# Substitutions in a minibinder against a Nocardioides HPt domain-containing protein

The binder covered a mostly helical surface of its target, an HPt domain-containing protein from Nocardioides. This surface combined exposed leucine and tyrosine side chains with low-lying alanine, glycine and serine residues, interspersed with charged and amide groups. All structures and binding outcomes described here were computed, and none was measured.

Target sequence: MTYDSGLLADDPRSTVGLDGPAGLDLERLEELRDLDPGSTAYLDRAIDNFEVNSAAAVAEVVALAGRRDLEGVRTTAHKIAGSALNLGARSAGEVARAVELHARDGHQAEVDGLLRDLADAMAEGRGLLRRYQATYR

Starting binder sequence: LPEFMKGMSPAELDLYQSFEFLLETGEKYLRKLEEAGASEEEIRKGRELVERQIRKFLEFAKP

The two are predicted to dock like this:
């Protein structure tokens, strides 16, 4: 058995994992929370809504890409990016933006290559938002 | 469920509802400030805060 208090003190899985370039925009989320002082109703509703709708929207993008409907991919990915960025889910928004731009430019193979990354970034965004939710509940 | 929303895709619905939630919450916030007896300066700053959040949303969602 090996234990090192220095490694545990530097564990990258500590409470610092919610922010950063790939994490949540905590400044955005705290600003939204400040609009609903004494209540969590706004963020709870928004996060719950994002959980359901973002999963369905990713499935829609996958279906549109499978039909080679790149204009549908572009417009749908644009909306996904807006919703994700509104809640501070940076990685989800950035990957959705990349999908939108490749679809705009006719790059079917690049879109297809990003679909797994889009699904993963959106799932990570949902998970990060649930963890954020736990900090004020 | 309003009839005009029944034709929206999941992505459209998410974006539309997020905006409606923001507007509703901003109005509630300002009403609560007034009900709590906030000064005119506090209300003005609160209105600026709400307007800033709306601008940020529109920047994320612009076509």
């Amino acid at each position: 058995m090996t234990y090192d208090s220095g490694l545990l003190a530097d564990d990258p899985r500590s409470t610092v994992g919610l922010d950063g370039p790939a994490g949540l925009d905590l400044e955005r989320l705290e600003e939204l929370r400040d609009l609903d002082p004494g209540s969590t109703a706004y963020l709870d509703r928004a996060i719950d809504n994002f959980e359901v709708n973002s999963a369905a929207a990713v499935a829609e993008v996958v279906a549109l890409a499978g039909r080679r409907d790149l204009e549908g991919v572009r417009t749908t990915a644009h909306k996904i990016a807006g919703s994700a960025l509104n809640l501070g889910a940076r990685s989800a928004g950035e990957v959705a933006r990349a999908v939108e731009l490749h679809a705009r430019d006719g790059h079917q193979a690049e879109v297809d290559g990003l679909l797994r990354d889009l699904a993963d970034a959106m799932a990570e965004g949902r998970g990060l938002l649930r963890r954020y939710q736990a900090t004020y509940r | 469920l309003p009839e005009f929303m029944k034709g929206m895709s999941p992505a459209e619905l998410d974006l539309y509802q997020s905006f409606e939630f923001l507007l509703e919450t901003g109005e509630k916030y300002l009403r609560k400030l007034e009900e709590a007896g906030a000064s005119e300066e506090e209300i003005r700053k609160g209105r600026e805060l709400v307007e800033r959040q709306i601008r940020k949303f529109l920047e994320f969602a612009k076509p």

The 63-residue binder met the target with two helices. Its first helix ran from target A56, A57 and K79, past N53, N49 and Y42, to L35 and P37. Its second returned from target L35, past E31, R28 and N86, to H78.

A script chose the substitutions, all of which were in the binder. Each mutant was made from, and compared with, the best design so far, called the template. Substitutions came in pairs, so their separate effects could only be inferred.

## L49M+K56M

L49M+K56M, both in the second helix, reduced predicted binding. Binder M49 kept the leucine's contact with target L35 and also reached D34. Binder M56 packed against target R28, removing a like-charge pairing but giving up the lysine's salt bridge to target E31. The bridge from binder E24 to target R45 also disappeared. The added packing may not have repaid these losses.

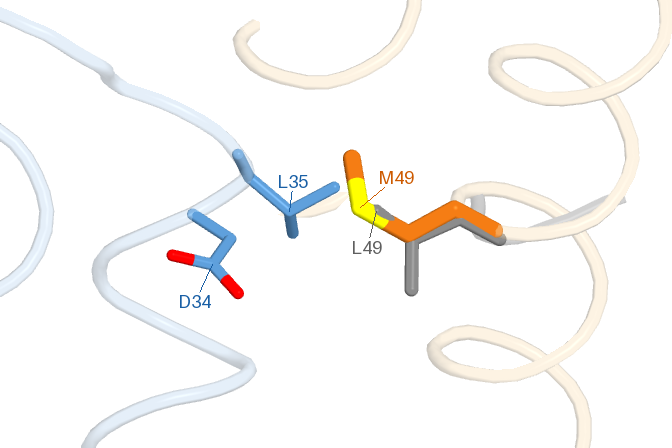
Binder L49M beside target D34 and L35, with the old side chain in gray, the new one in orange and target residues in blue. Throughout, dashed lines are the polar contacts of just the one model drawn; the text follows the consensus of the predictions, so the two can differ.

## L15F+F60Y

Predicted binding was reduced by L15F+F60Y. In the first helix, binder L15 had rested on target K79 and G82, whereas F15 only grazed S83, and binder E12 lost its salt bridge to K79. In the second, binder Y60 preserved the phenylalanine's packing on target R28, G82, L85 and N86 and added a backbone hydrogen bond with R97. A ring may have fitted position 15 less well than leucine did.

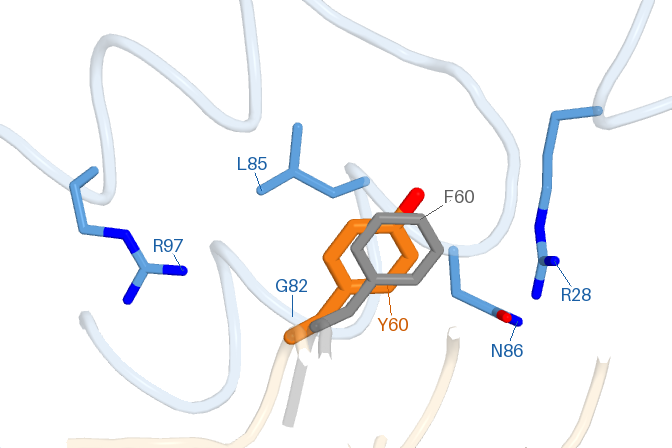
Binder F60Y with target R28, G82, L85, N86 and R97.

## E59P+F60Y

The mutant E59P+F60Y showed reduced predicted binding. Binder E59 had made no lasting target contact, while P59 formed a backbone hydrogen bond with target H78 and binder A61 lost its own. Binder Y60 left target R28 and N86 to lie on H78, A81, G82 and L85, and binder A11 came off target K79. Proline lacks the amide hydrogen needed within a helix and may have distorted this end of the binder.

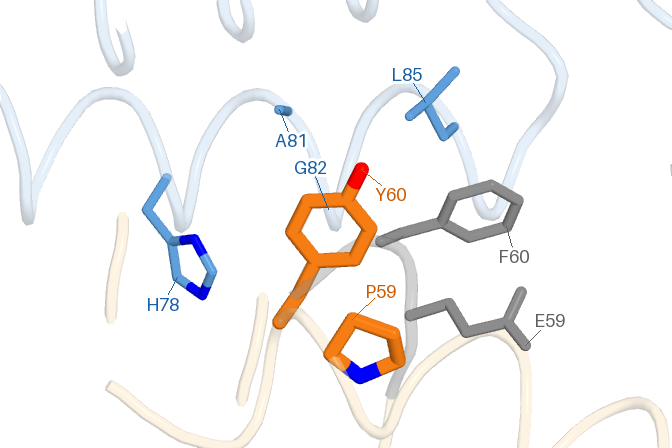
Binder E59P+F60Y near target H78, A81, G82 and L85, with the old binder laid onto the new pose.

## L13Q+F60M

With L13Q+F60M, predicted binding was reduced. Binder position 13 only brushed target N53, as either leucine or glutamine. Binder M60 still packed on target R28, L85 and N86 but no longer on G82, perhaps because a flexible chain covered this patch less fully than a ring. Binder P10 also lost target A57, and binder E24 its bridge to target R45.

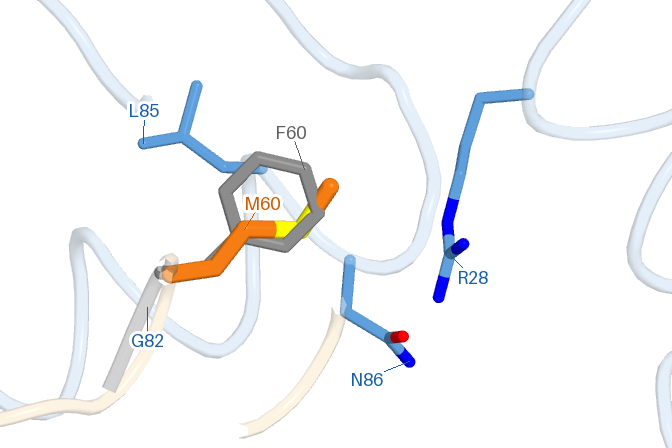
Binder F60M with target R28, G82, L85 and N86.

## A11E+L22Y

A11E+L22Y, both in the first helix, greatly reduced predicted binding. Binder A11 had packed on target K79, and binder L22 on target Y42. The mutant could not be placed on the target with confidence, so its contacts were unknown. Both side chains were larger than those they replaced, and crowding at either site was possible.

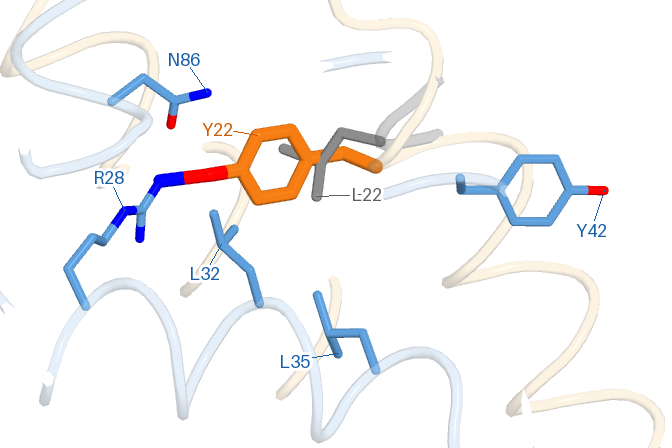
Binder L22Y with target R28, L32, L35, Y42 and N86.

## F21R+L49R

Predicted binding was essentially unchanged by F21R+L49R. Binder F21 had covered target Y42, R45, A46 and N49. R21 kept only Y42 and R45, bringing like charges together, and binder E24 lost its bridge to R45. Binder R49 still packed on target L35, as arginine's aliphatic stem allows. A new hydrogen bond from binder D14 to target N53 may have offset some losses, but the contacts did not fully explain this tolerance.

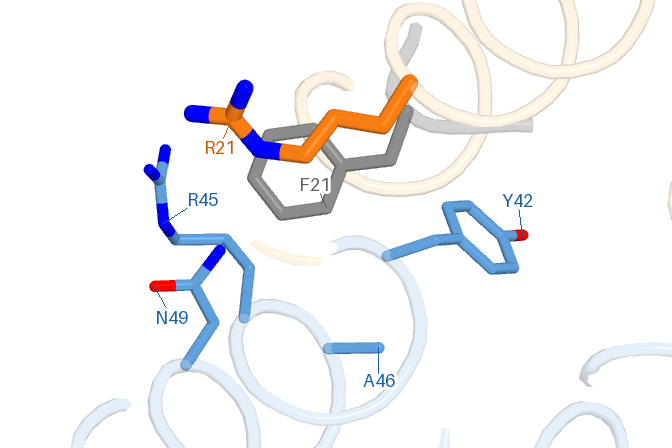
Binder F21R with target Y42, R45, A46 and N49.

## Y29F+F60E

Y29F+F60E caused a large reduction in predicted binding. No reliable model of the complex emerged. Binder Y29 had lain on target L35 and P37, and phenylalanine removed only its hydroxyl. The change at binder position 60 was more drastic, putting a carboxylate where a ring had covered target G82 and L85. It was the likelier cause, although this was not isolated.

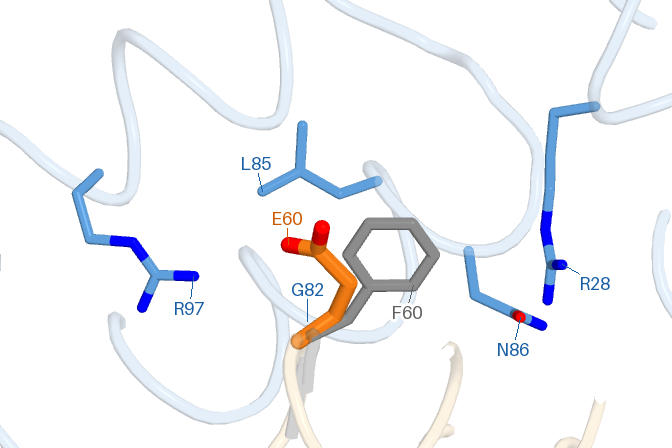
Binder F60E with target R28, G82, L85, N86 and R97.

## P10K+F60Y

For P10K+F60Y, predicted binding was reduced. Binder P10, at the start of the first helix, had sat on target A56 and A57, while K10 merely skimmed N53, A56 and E60. Binder Y60 kept target R28, L85 and N86 but lost G82, as did binder L15. A salt bridge from binder R52 to target E31 appeared as that from binder E24 to target R45 vanished. Compact proline probably suited the alanine patch better.

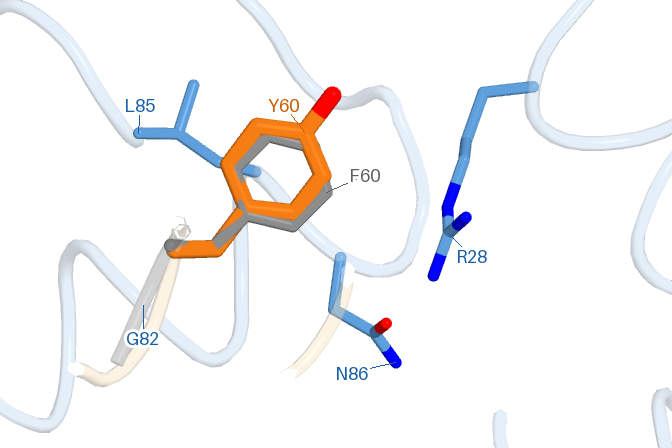
Binder F60Y with target R28, G82, L85 and N86.

## A11T+K56S

A11T+K56S reduced predicted binding. Binder T11 replaced the alanine's packing on target K79 with glancing contacts to A57, E60, T76 and K79. Binder S56 hydrogen-bonded to target R28, and binder R52 took over the bridge to target E31. Binder P10, L15 and E24 all lost contacts, suggesting that the branched threonine may have unsettled the first helix.

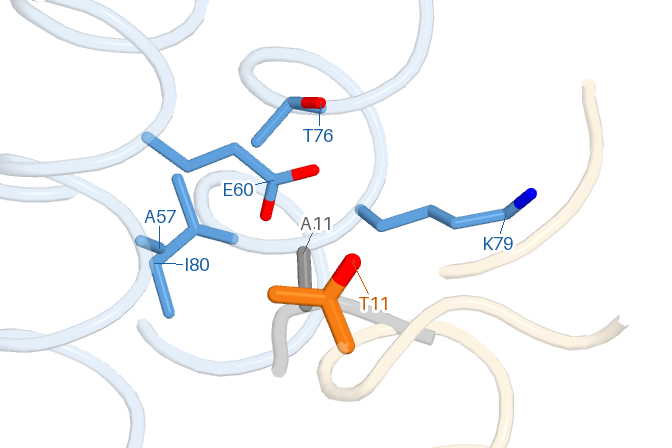
Binder A11T with target A57, E60, T76, K79 and I80.

## P10E+Q17A

Reduced predicted binding followed P10E+Q17A. Neither new residue held a stable contact, so the binder lost its proline packing on target A56 and A57 and its glutamine hydrogen bond to target N49. Binder D14 moved from target N53 to K79, and binder E12 lost K79. A glutamate may have been poorly suited to a nonpolar patch next to target E60.

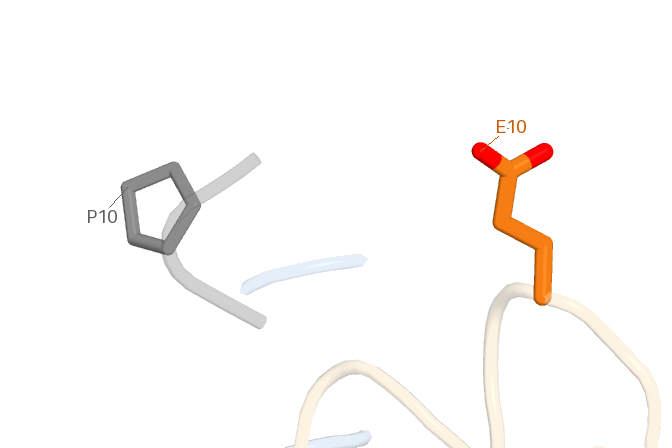
Binder P10E, with the old binder laid onto the new pose and no target residue close enough to be drawn.

## A61L+P63D

A61L+P63D improved predicted binding. At the end of the second helix, binder L61 retained the alanine's backbone hydrogen bond with target H78. Terminal D63, like the proline, made only slight contact with that histidine. Binder T25 lost target D36 and binder F60 lost target G82, so the contacts did not account for the gain. This mutant became the template.

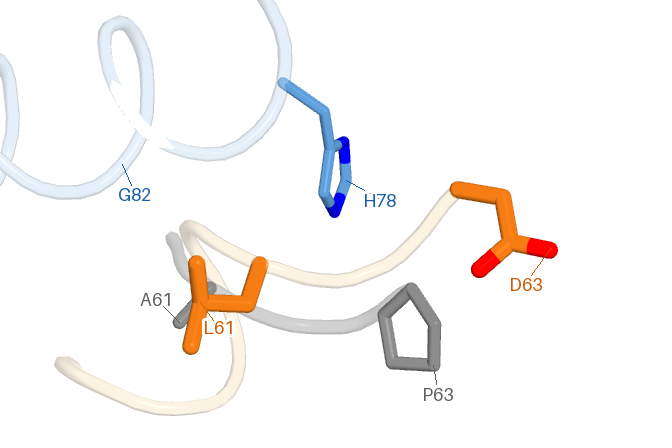
Binder A61L+P63D with target H78 and G82.

## D14W+Q17E

Predicted binding was improved by D14W+Q17E. In the template, binder D14 had hydrogen-bonded to target N49 and S83 and packed on N53. W14 instead packed against target F50, N53, S54, A57, I80, S83, A84 and M122. Binder E17 gave up the glutamine's packing on target N49 and hydrogen bond to N53, and binder L61 settled onto target G82.

The indole appeared to fill a largely hydrophobic pocket that aspartate had left empty. This was the likeliest source of the gain, though W14 was not tested alone. Both substitutions were carried forward in the new template.

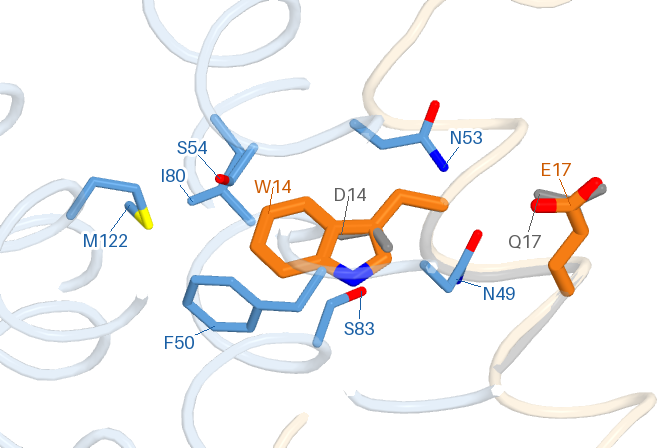
Binder D14W+Q17E with target N49, F50, N53, S54, I80, S83 and M122.

## P10K+F57L

P10K+F57L gave reduced predicted binding. Binder K10 kept target A56 and formed a backbone hydrogen bond with E60, but lost A57. Nearby, binder A11 came off target K79 and W14 off target M122. Binder L57 packed on target N86 as the phenylalanine had. The losses clustered around position 10, again suggesting that proline helped seat the first helix.

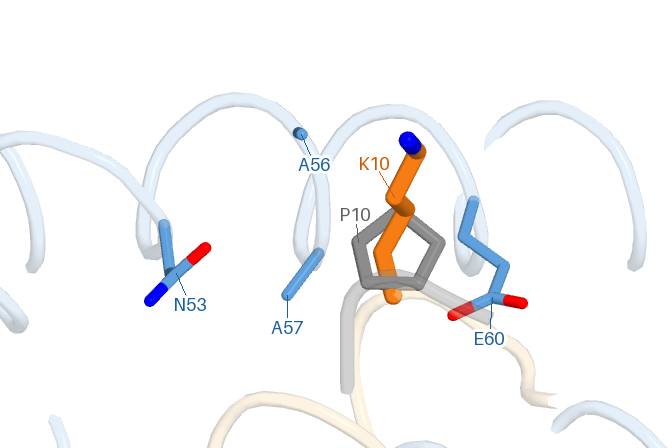
Binder P10K with target N53, A56, A57 and E60.

## T25M+K62I

In the T25M+K62I mutant, predicted binding was reduced. Binder M25 kept the threonine's packing on target L35 and Y42 and extended to D36. Binder I62, like the lysine, only grazed target H78, and it also brushed R97. No contact was lost, so the interface offered no clear explanation.

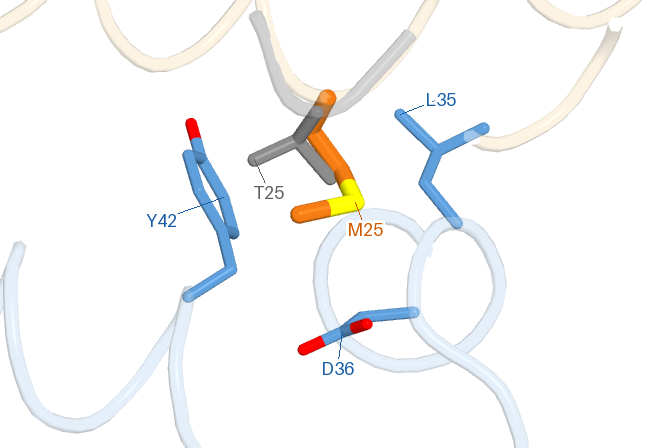
Binder T25M with target L35, D36 and Y42.

## L13E+W14F

L13E+W14F reduced predicted binding. Binder E13 lost the leucine's marginal contact with target N53. Binder F14 still packed on target F50, N53, S54, S83 and M122, and added packing and a backbone hydrogen bond with N49. However, it missed target A57, I80 and A84, and binder P10 also left A57. The smaller ring probably filled the pocket less completely.

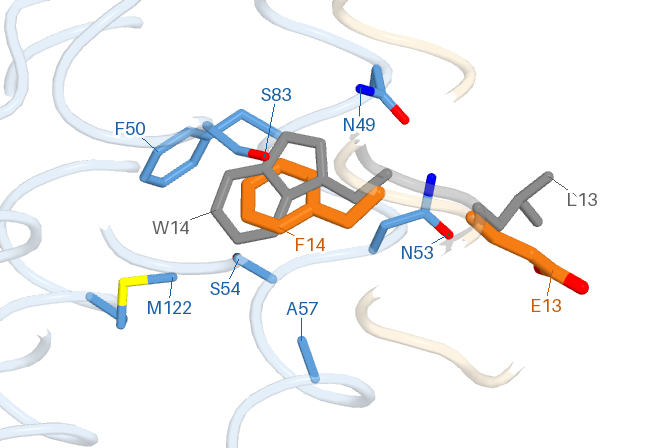
Binder L13E+W14F with target N49, F50, N53, S54, A57, S83 and M122.

## L22F+T25D

Predicted binding was sharply reduced by L22F+T25D. Binder L22 had made only light contact with target L32, L35 and Y42, whereas F22 packed on these and N86. Binder D25 kept target Y42 and formed a salt bridge with R45, but lost L35. Despite the added contacts, the ring may have crowded the site, or the carboxylate may have been costly to bury beside nonpolar side chains.

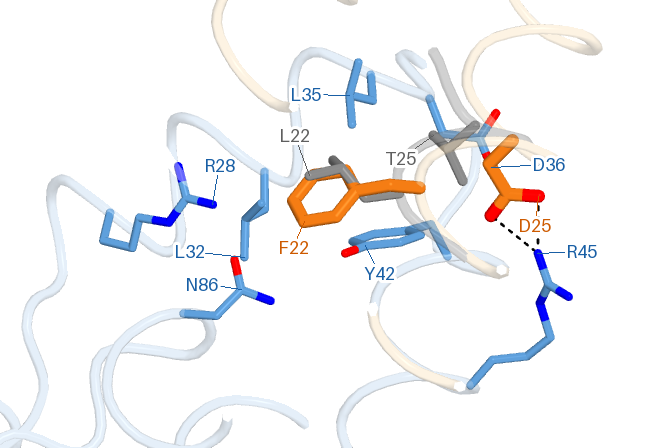
Binder L22F+T25D with target R28, L32, L35, D36, Y42, R45 and N86.

## S9T+S18L

S9T+S18L left predicted binding about unchanged. In the loop before the first helix, binder T9 kept the serine's hydrogen bond to target E60 and added packing there. Binder S18 had grazed target N49, S83 and N86, while L18 packed on A46, S83 and L87. Binder L61 lost target G82. The extra nonpolar contact brought no evident net benefit, and the template was retained.

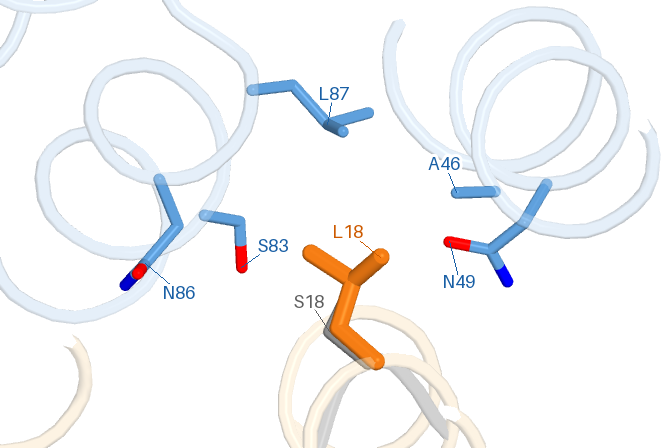
Binder S18L with target A46, N49, S83, N86 and L87.

## S9T+A36E

With S9T+A36E, predicted binding was essentially unchanged. Binder T9 again hydrogen-bonded to and packed on target E60. Binder position 36, late in the first helix, made no persistent target contact as alanine or glutamate. Either hydroxyl side chain thus seemed adequate at position 9, and the template stayed the same.

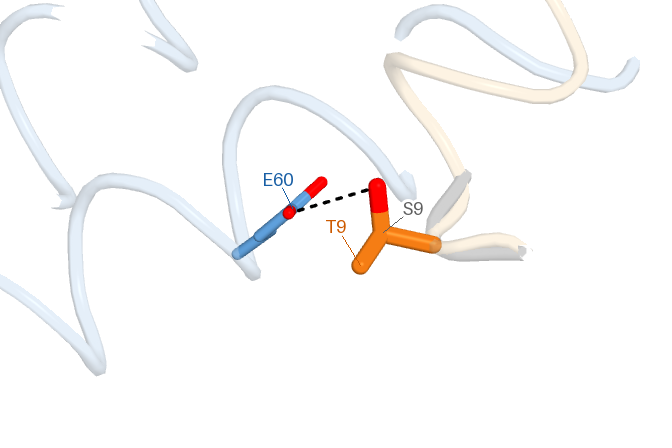
Binder S9T with target E60.

## E12N+F60D

E12N+F60D led to reduced predicted binding. Binder N12 kept the glutamate's packing on target K79 and added a hydrogen bond. Binder D60 formed a salt bridge with target R28, hydrogen-bonded to the N86 backbone and packed on G82 and L85. Gone were the ring's packing on R28 and N86 and the backbone hydrogen bond with R97, while binder W14, Q53 and L61 also lost contacts. The new polar bonds apparently did not replace the aromatic cover.

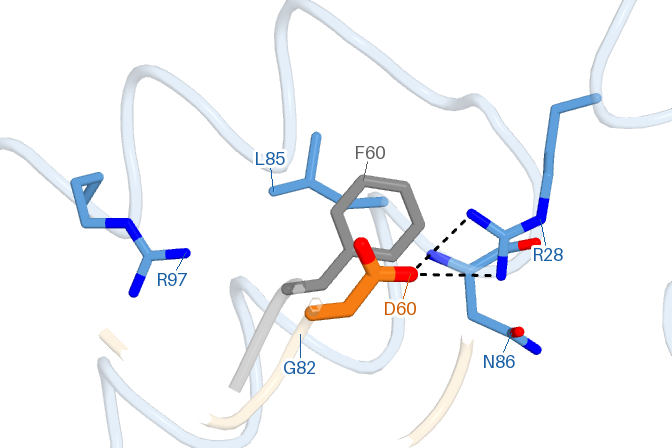
Binder F60D with target R28, G82, L85, N86 and R97.

## The resulting design

The best design overall carried D14W+Q17E+A61L+P63D. Its predicted binding was greatly improved over the starting binder, and its interface was modelled with confidence.

Final binder sequence: LPEFMKGMSPAELWLYESFEFLLETGEKYLRKLEEAGASEEEIRKGRELVERQIRKFLEFLKD

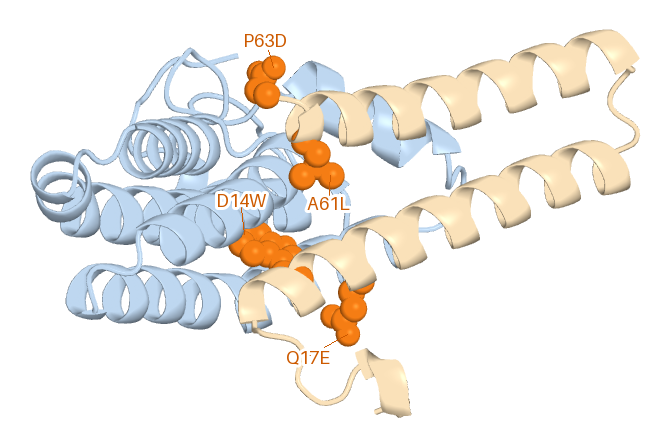
The whole final complex, with the target in pale blue, the binder in pale orange and side chains that differ from the start as orange spheres.

## What the predictions favored on this target

The predictions favored a large aromatic side chain at binder position 14, in the pocket lined by target F50, A57, I80, A84 and M122. The tryptophan design outperformed those with aspartate or phenylalanine. Around it, they favored compact binder P10 and A11 against target A56, A57 and K79, leucine at position 15, and serine or threonine at position 9 for the hydrogen bond to target E60.

On the second helix, they favored phenylalanine at binder position 60, over target R28, L85 and N86. Every mutant with tyrosine, methionine, glutamate or aspartate there had reduced predicted binding, although each carried another change. Binder L61, favored together with D63, lay on target G82 with its backbone bonded to H78.

Binder F21, T25, Y29 and L49 covered the patch around target L35 and Y42, and arginine was tolerated at positions 21 and 49 together. Polar support came from binder E24, Q53 and K56, paired with target R45, R28 and E31 respectively.

The predictions disfavored charged residues at binder position 10, larger ones at 11, proline at 59 and acids at 60. They also disfavored the mutants with aromatic rings at 22 or with methionine or aspartate at 25. Because the substitutions were paired, these preferences remained inferences, and added contacts alone did not reliably improve predicted binding.